# Mutating a nanobody against a Pasteurellaceae nucleotidyltransferase domain protein

The target was the polymerase beta nucleotidyltransferase domain-containing protein from Pasteurellaceae.

Target sequence, possibly a single domain of the protein: MDNFGLSIRATETIQNILKKYPEVEQAIIYGSRAKGNYREGSDIDLTLKGNHLTRSILSKIWLDLDDSNSPYLFDLSIYHELSNQDLVEHINRVGKLFYQRIT

Starting nanobody, numbered sequentially rather than by an antibody scheme: QVQLVESGGGMVQPGGSLRLSCAASGFTELNKPMSWVRRAPGKGPEWVSYINLASNLILYADSVKGRFTISRDNAKNTLYLQMNSLKPEDTALYYCARGKISRLALPYWGQGTQVTVSS

Predicted starting complex, target first:
């Protein structure tokens, strides 16, 4: 079953990478995949929530995603570091939970 | 239909500076993460730098760290590369591109801009 236009295998690959980083409490998908108007080659837009996230951790996560067997391109950010109000409003309006760490 | 236009290249002496620009035309918006890639004479493509949309994830190749600065102006749909302390080894054709950097699967859509560093 597809979720945001992603196969189960692609979803598991991404979530397993995120699981390696306990600083990631949630990942919110936004953009065309959250709106449902994506194309086959659309990027995966993810913003991460977590009080202990740093740009160093963000870089490690991004490199793991880039090096994975997934064919997708990722736009990755830390939600609380975003300063563009239009982007934040978009995420709040259309963003959907993609991953949540189980505690 | 998709067109990226690089500019700002030229000839410069070692130690000099240049600022490259990449602008989109037509349907293409630079509302995505972007990279700079270069191709030196007789060599394959080399990834140089990456910036995400929010400008808060920025990466550099080791060979340019501390000398080059990537930035973007999303309101102007423009990507920049400030190149300082240029060396002869930086001589190359420079492109803006998208793609996976770990595998150098970076499709190019522009002509590139030539940077030549020589005395």

Every structure here was modeled, and every verdict on binding is a prediction drawn from those models rather than a measurement.

Round 1. Asparagine in place of Leu59, in the nanobody's CDR2 loop, was predicted to be strongly deleterious. The leucine had rested against the target's Trp62 and Leu63, and without it the nanobody could not be placed reliably on the target. Those helix residues offer a greasy surface, for which a small polar amide was probably a poor partner.

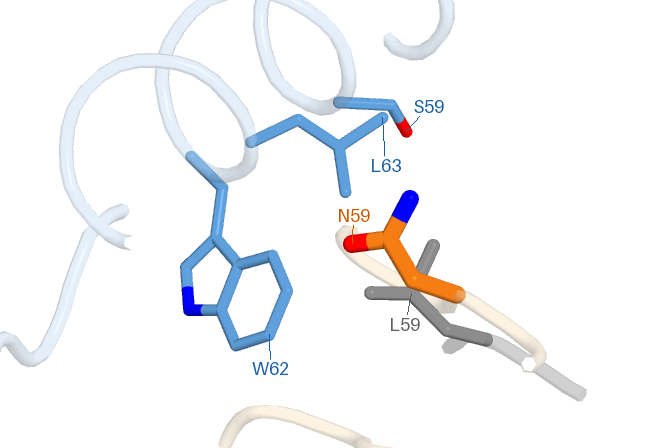
Asparagine in place of Leu59, with the old side chain in gray, the new one in orange, and the target's Ser59, Trp62 and Leu63 in blue. Each close-up shows one of several predicted models, with close polar atoms joined by dashes; the text goes by what most predictions agree on, which may be fewer bonds.

Round 2. In CDR1, leucine in place of Pro33 was predicted to be highly deleterious. Proline had sat against the target's Asp75, while the variant gave no trustworthy model of the complex. Leucine is bulkier and does not restrain the backbone as proline does, so either crowding or a change in loop shape could have been responsible.

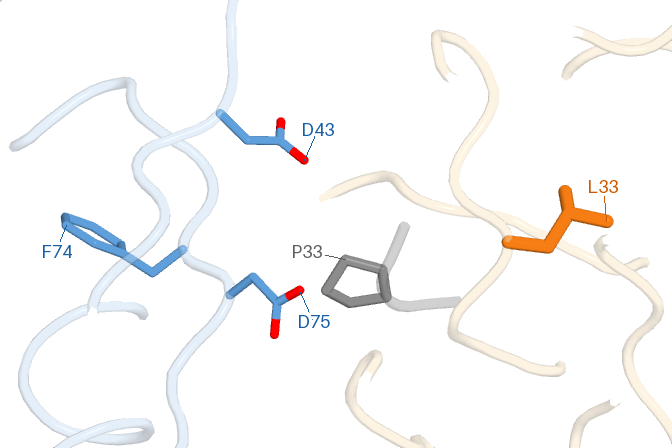
Leucine in place of Pro33, overlaid on the earlier design's pose near the target's Asp43, Phe74 and Asp75.

Round 3. Tyrosine in place of Ile101, in CDR3, drew a strongly deleterious prediction. Isoleucine had leaned on the target's Trp62 while its backbone hydrogen-bonded to the target's Asp66. No dependable binding arrangement emerged with tyrosine, whose broad, rigid ring may not have fitted where the loop meets the target's helix.

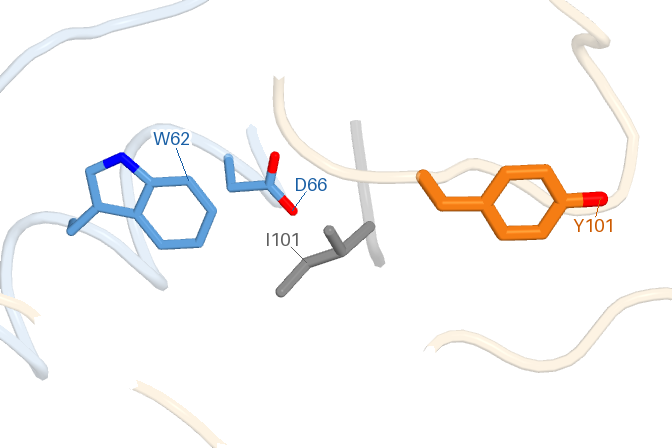
Tyrosine in place of Ile101, superimposed on the earlier pose beside the target's Trp62 and Asp66.

Round 4. Further along CDR3, asparagine in place of Arg103 was predicted to be deleterious. Arginine had made hydrogen bonds to the target's Asn69 and to the target backbone at Asp67 and Ser68. The much shorter asparagine plausibly could not reach these partners, although the variant's placement was too uncertain to confirm that.

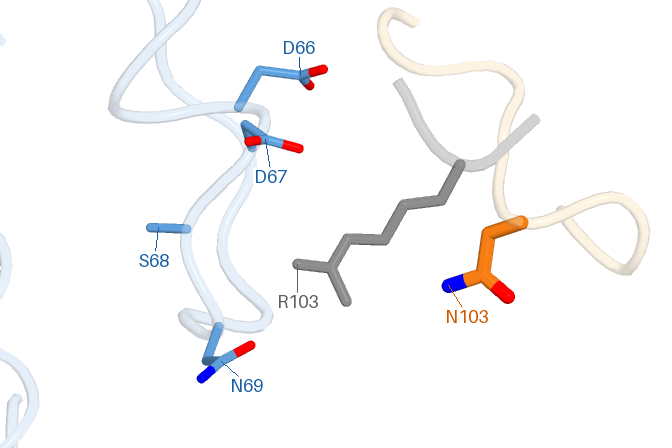
Asparagine in place of Arg103, laid over the earlier pose with the target's Asp66, Asp67, Ser68 and Asn69.

Round 5. Putting phenylalanine in place of Leu57, in CDR2, was predicted to be severely deleterious. Leucine had nestled against Leu58, Ser59 and Trp62 on the target's helix, and the mutation left no convincing complex. Both side chains are hydrophobic, which suggests that size and shape mattered here as well as greasiness.

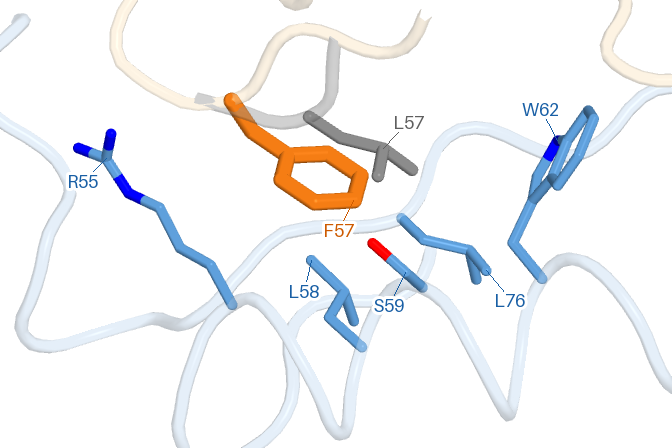
Phenylalanine in place of Leu57, among the target's Arg55, Leu58, Ser59, Trp62 and Leu76.

Round 6. The prediction for histidine in place of Leu53, also in CDR2, was deleterious. Leucine had only grazed the target's Asp75, yet the histidine variant could not be positioned with any certainty. So faint a contact does not explain the result.

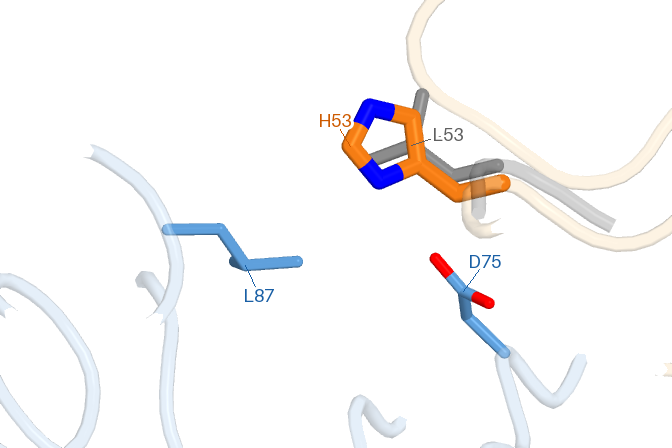
Histidine in place of Leu53, shown with the target's Asp75 and Leu87.

Round 7. Proline in place of Tyr50, at the start of CDR2, was predicted to be strongly deleterious. Tyrosine had both pressed against the target's Trp62 and hydrogen-bonded to it, and no reliable complex was found after the mutation. Proline lacks the aromatic ring and the hydroxyl, and it may also have distorted the backbone leading into the loop.

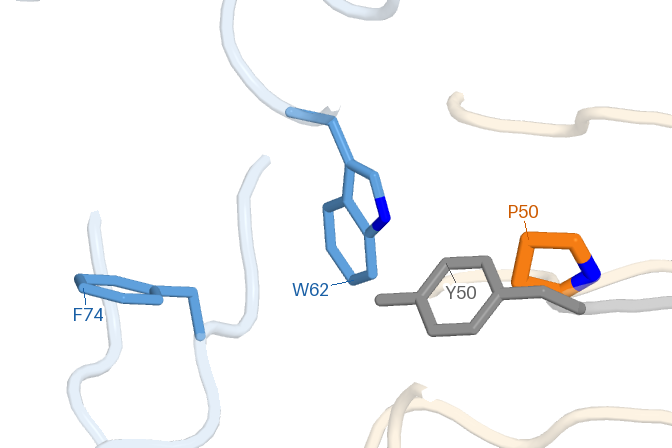
Proline in place of Tyr50, next to the target's Trp62 and Phe74.

Round 8. With proline in place of Asn56, in CDR2, the predicted effect was highly deleterious. Asparagine had made only glancing contact with the target's Arg55, Leu58, Ser77, Ile78, Glu81 and Leu82, and the variant's binding mode was unresolved. Such light contacts hardly account for the loss. Proline's restricted backbone may instead have bent a loop that carries other interface residues.

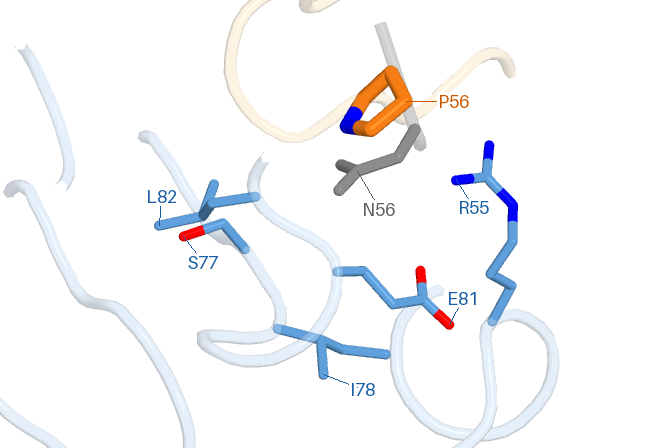
Proline in place of Asn56, with the target's Arg55, Ser77, Ile78, Glu81 and Leu82.

Round 9. Tyrosine in place of Ser102, in CDR3, was predicted to be severely deleterious. Serine had touched the target's Asp67 and hydrogen-bonded to both the side chain and backbone of the target's Asp66, with its own backbone also bonding to that residue. The tyrosine variant yielded no credible placement. A bulky aromatic ring probably suited this close, acidic setting poorly.

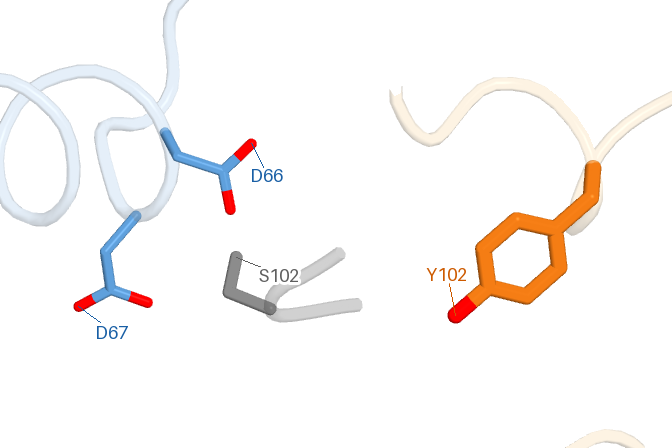
Tyrosine in place of Ser102, overlaid on the earlier pose by the target's Asp66 and Asp67.

Round 10. Arginine in place of Ser102 was predicted to be beneficial. It gave up serine's side-chain hydrogen bonds but kept the bond from its own backbone to the target's Asp66. It also lay against the target's Asp66 and Asp67 and formed a salt bridge with the latter. Unlike tyrosine, arginine is flexible and positively charged, which likely let a large side chain fit this acidic patch. The variant replaced the starting nanobody as the working design.

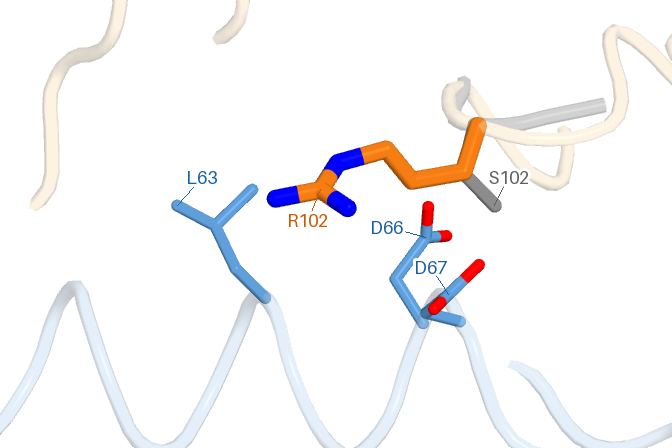
Arginine in place of Ser102, alongside the target's Leu63, Asp66 and Asp67.

Round 11. Next door, arginine in place of Ile101 was predicted to be strongly beneficial. It preserved isoleucine's contact with the target's Trp62 and the backbone hydrogen bond to Asp66, while adding contact with the target's Leu63 and Asp66 and salt bridges to Asp66 and Asp67. Its hydrocarbon stem apparently did isoleucine's job while its charged tip reached the acids, a combination tyrosine could not offer. Elsewhere, the nanobody's Tyr50 gained a hydrogen bond to the target backbone at Phe74. The nanobody's Lys100 lost contact with target Leu73, and its Arg102 lost both the backbone bond to Asp66 and close packing with Asp67. The working design now carried Arg101 and Arg102.

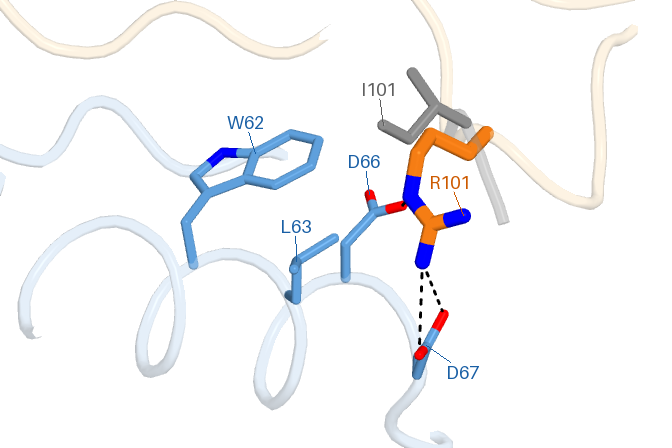
Arginine in place of Ile101, with the target's Trp62, Leu63, Asp66 and Asp67.

Round 12. Lysine in place of Arg101 was predicted to be deleterious relative to the new working design. Lysine still touched the target's Trp62 and kept the backbone bond to Asp66, but the salt bridges and the packing against target Leu63 and Asp66 disappeared. The nanobody's Lys100 also traded its Asp66 contacts for one with target Leu73, while Arg102 recovered its backbone bond. Positive charge alone seemed insufficient, perhaps because lysine lacks the reach and broad hydrogen-bonding head of arginine.

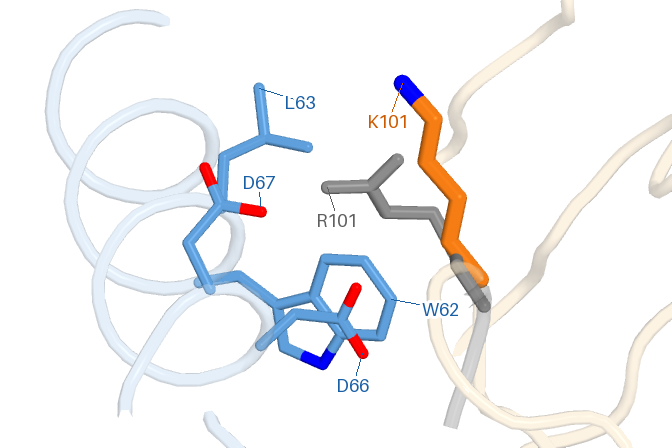
Lysine in place of Arg101, near the target's Trp62, Leu63, Asp66 and Asp67.

Round 13. Back in CDR2, lysine in place of Leu53 received a strongly deleterious prediction. Like leucine, it merely brushed the target's Asp75, and no salt bridge formed despite the opposite charges. The nanobody's Leu59 came away from target Leu63 and its Lys100 from target Asp66, although Lys100 and Arg102 picked up contacts with target Leu73 and Asp67, respectively. The local contacts leave the outcome unexplained. Since histidine also fared worse, leucine may help support the nanobody's own loop structure.

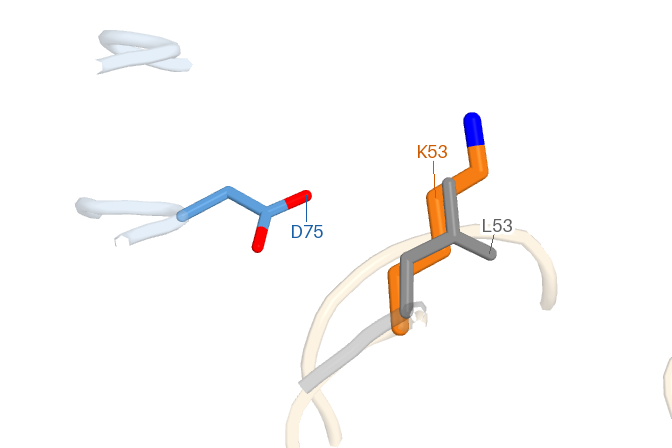
Lysine in place of Leu53, beside the target's Asp75.

Round 14. Leucine in place of Tyr50 was predicted to be highly deleterious. It still lay against the target's Trp62 but could not make tyrosine's hydrogen bonds to that residue or to the target backbone at Phe74. The nanobody's Lys100 and Arg101 also lost some contact with target Asp66, and gains elsewhere, including a salt bridge from nanobody Lys32 to target Asp43, did not compensate. Together with the proline result, this suggests that the position needs tyrosine's ring and hydroxyl rather than just a nonpolar side chain.

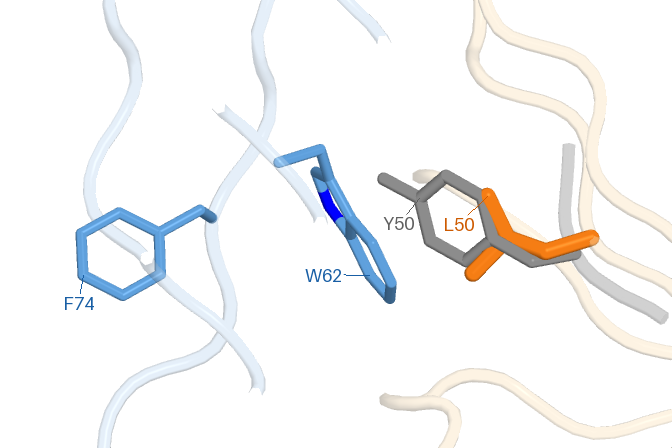
Leucine in place of Tyr50, shown with the target's Trp62 and Phe74.

Round 15. In CDR3, glycine in place of Lys100 was predicted to be severely deleterious. Lysine had rested on the target's Asp66 and hydrogen-bonded to the target backbone at Asp66, Ser70 and Tyr72, whereas glycine only skimmed the target's Trp62 and Leu73. The nanobody's Tyr50, Leu59 and Arg101 lost interactions too, though its Lys32, Arg102 and Arg103 gained some. Lysine's charged tip is a good partner for clustered backbone carbonyls, and it probably anchored the loop.

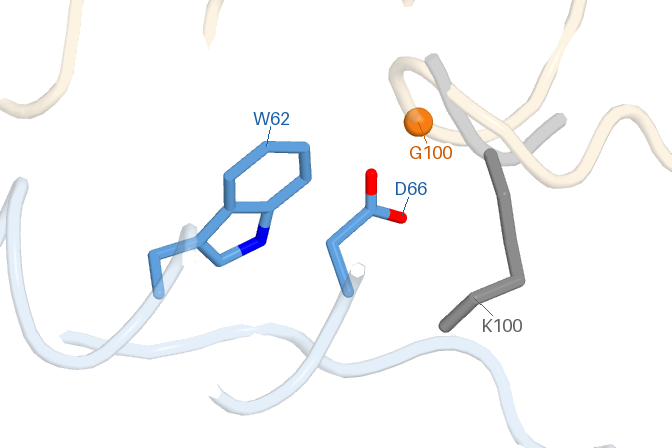
Glycine in place of Lys100, with the earlier nanobody laid onto the new pose near the target's Trp62 and Asp66.

Round 16. For asparagine in place of Lys100, the prediction was strongly deleterious. Asparagine contacted the target's Trp62 and Asp66 and hydrogen-bonded to the latter, but reproduced none of lysine's bonds to the target backbone. As with glycine, nanobody Leu59 lost target Leu63 and nanobody Arg101 lost its backbone bond to Asp66, while Lys32 and Arg102 on the nanobody gained contacts. A short, neutral polar group apparently could not stand in for lysine's length and charge.

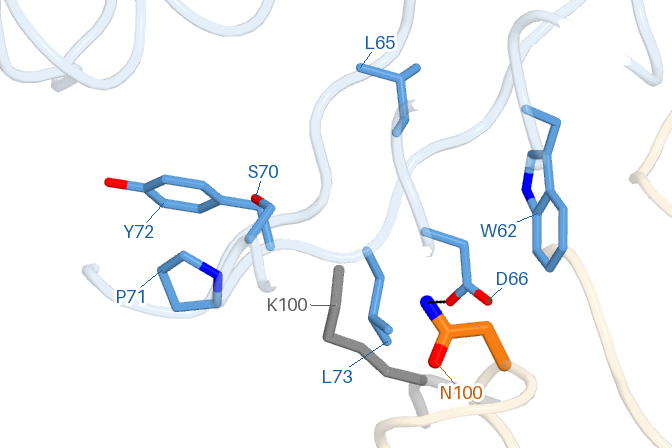
Asparagine in place of Lys100, among the target's Trp62, Leu65, Asp66 and Ser70 through Leu73.

Round 17. Glutamine in place of Asn56, in CDR2, was predicted to be beneficial. In the working design, asparagine had only lightly met the target's Arg55 and Glu81. Glutamine settled against Ser77 and Ile78 on a target strand and hydrogen-bonded to the backbone of Ile78, although nanobody Arg101 lost its packing against target Asp66. The extra methylene likely brought the same amide group within reach of the strand, without the backbone constraint of proline. Gln56 joined the two arginines in the working design.

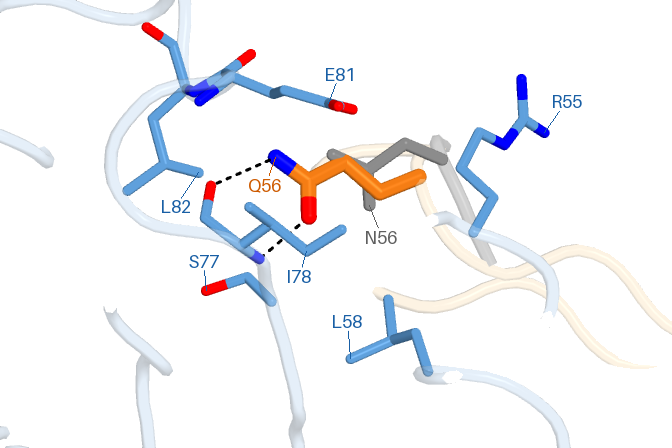
Glutamine in place of Asn56, with the target's Arg55, Leu58, Ser77, Ile78, Glu81 and Leu82.

Round 18. Lysine in place of Asn52, in the same loop, was predicted to be highly deleterious. Asparagine had hydrogen-bonded to the target backbone at Leu76, and the lysine variant had no well-defined position on the target. A compact amide suits a nearby strand backbone, and there may have been no room for a long, charged replacement.

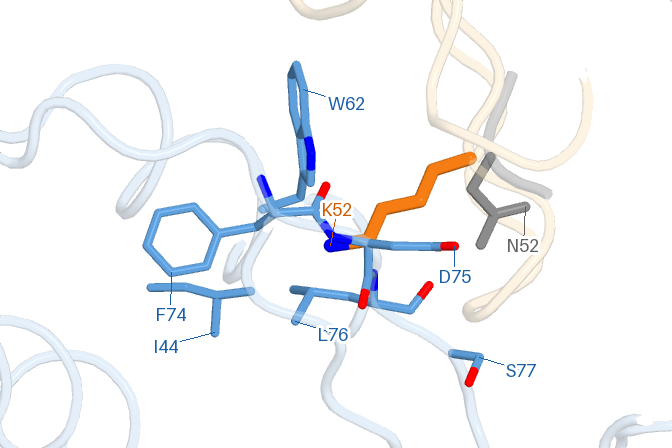
Lysine in place of Asn52, superimposed on the earlier pose with the target's Ile44, Trp62 and Phe74 through Ser77.

Round 19. In CDR1, glutamate in place of Pro33 was predicted to be strongly deleterious. Where proline had rested against the target's Asp75, glutamate put a negative charge close to both that residue and the target's Asp43. Nanobody Lys32 gained a salt bridge to Asp43, but nanobody Lys100 lost its bond to the target backbone at Asp66. Repulsion probably contributed, though uncharged leucine also fared badly here, so proline's compact, rigid shape may matter in itself.

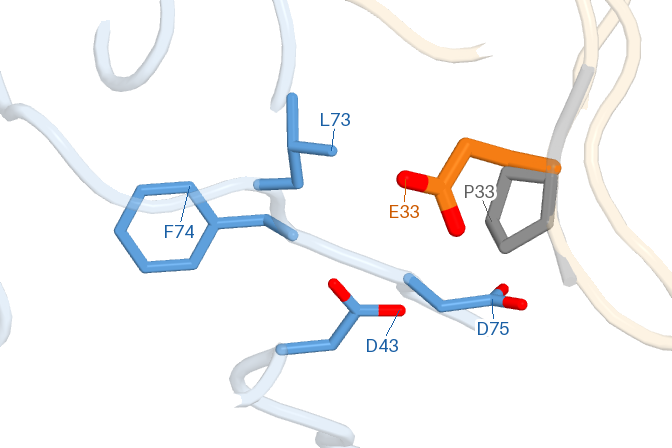
Glutamate in place of Pro33, near the target's Asp43, Leu73, Phe74 and Asp75.

The best design overall was the working design from round 17, with glutamine in place of Asn56 and arginine in place of both Ile101 and Ser102. Together these mutations were predicted to be strongly beneficial relative to the start, and the interface was modeled with confidence.

Final nanobody: QVQLVESGGGMVQPGGSLRLSCAASGFTELNKPMSWVRRAPGKGPEWVSYINLASQLILYADSVKGRFTISRDNAKNTLYLQMNSLKPEDTALYYCARGKRRRLALPYWGQGTQVTVSS

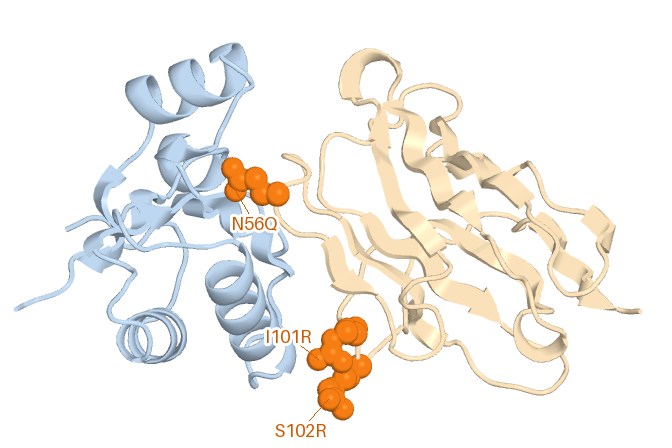
The whole final complex, with the target in pale blue, the nanobody in pale orange, and its changed side chains Gln56, Arg101 and Arg102 as orange spheres.

Against this target, the predictions favored long, positively charged side chains in CDR3. The nanobody's Arg101 paired with the target's Asp66 and Asp67, its Arg102 with Asp67, and its unvaried Arg98 with Asp43, while its Lys100 bonded to the target backbone at Asp66, Ser70 and Tyr72. Identity mattered as well as charge, since arginine was preferred to lysine at position 101. Shortening the nanobody's Lys100 or Arg103 was disfavored.

In CDR2, the predictions favored leucines at 57 and 59 to cover the target helix around Trp62 and Leu63, and tyrosine at 50 to combine packing with hydrogen bonds. They also favored amides of suitable length, asparagine at 52 and glutamine at 56, to meet the target backbone at Leu76 and Ile78. Proline was best kept at CDR1 position 33, against the target's Asp75, and leucine at position 53 despite its slight contact.

The nanobody changes to avoid, by these predictions, were aromatic rings at 57, 101 or 102, prolines at 50 or 56, polar replacements for the leucines at 53 and 59, and negative charge near the target's Asp43 and Asp75. Lysine at 52 or 53 was also disfavored: added positive charge was predicted to help only where it actually paired with the target's acids.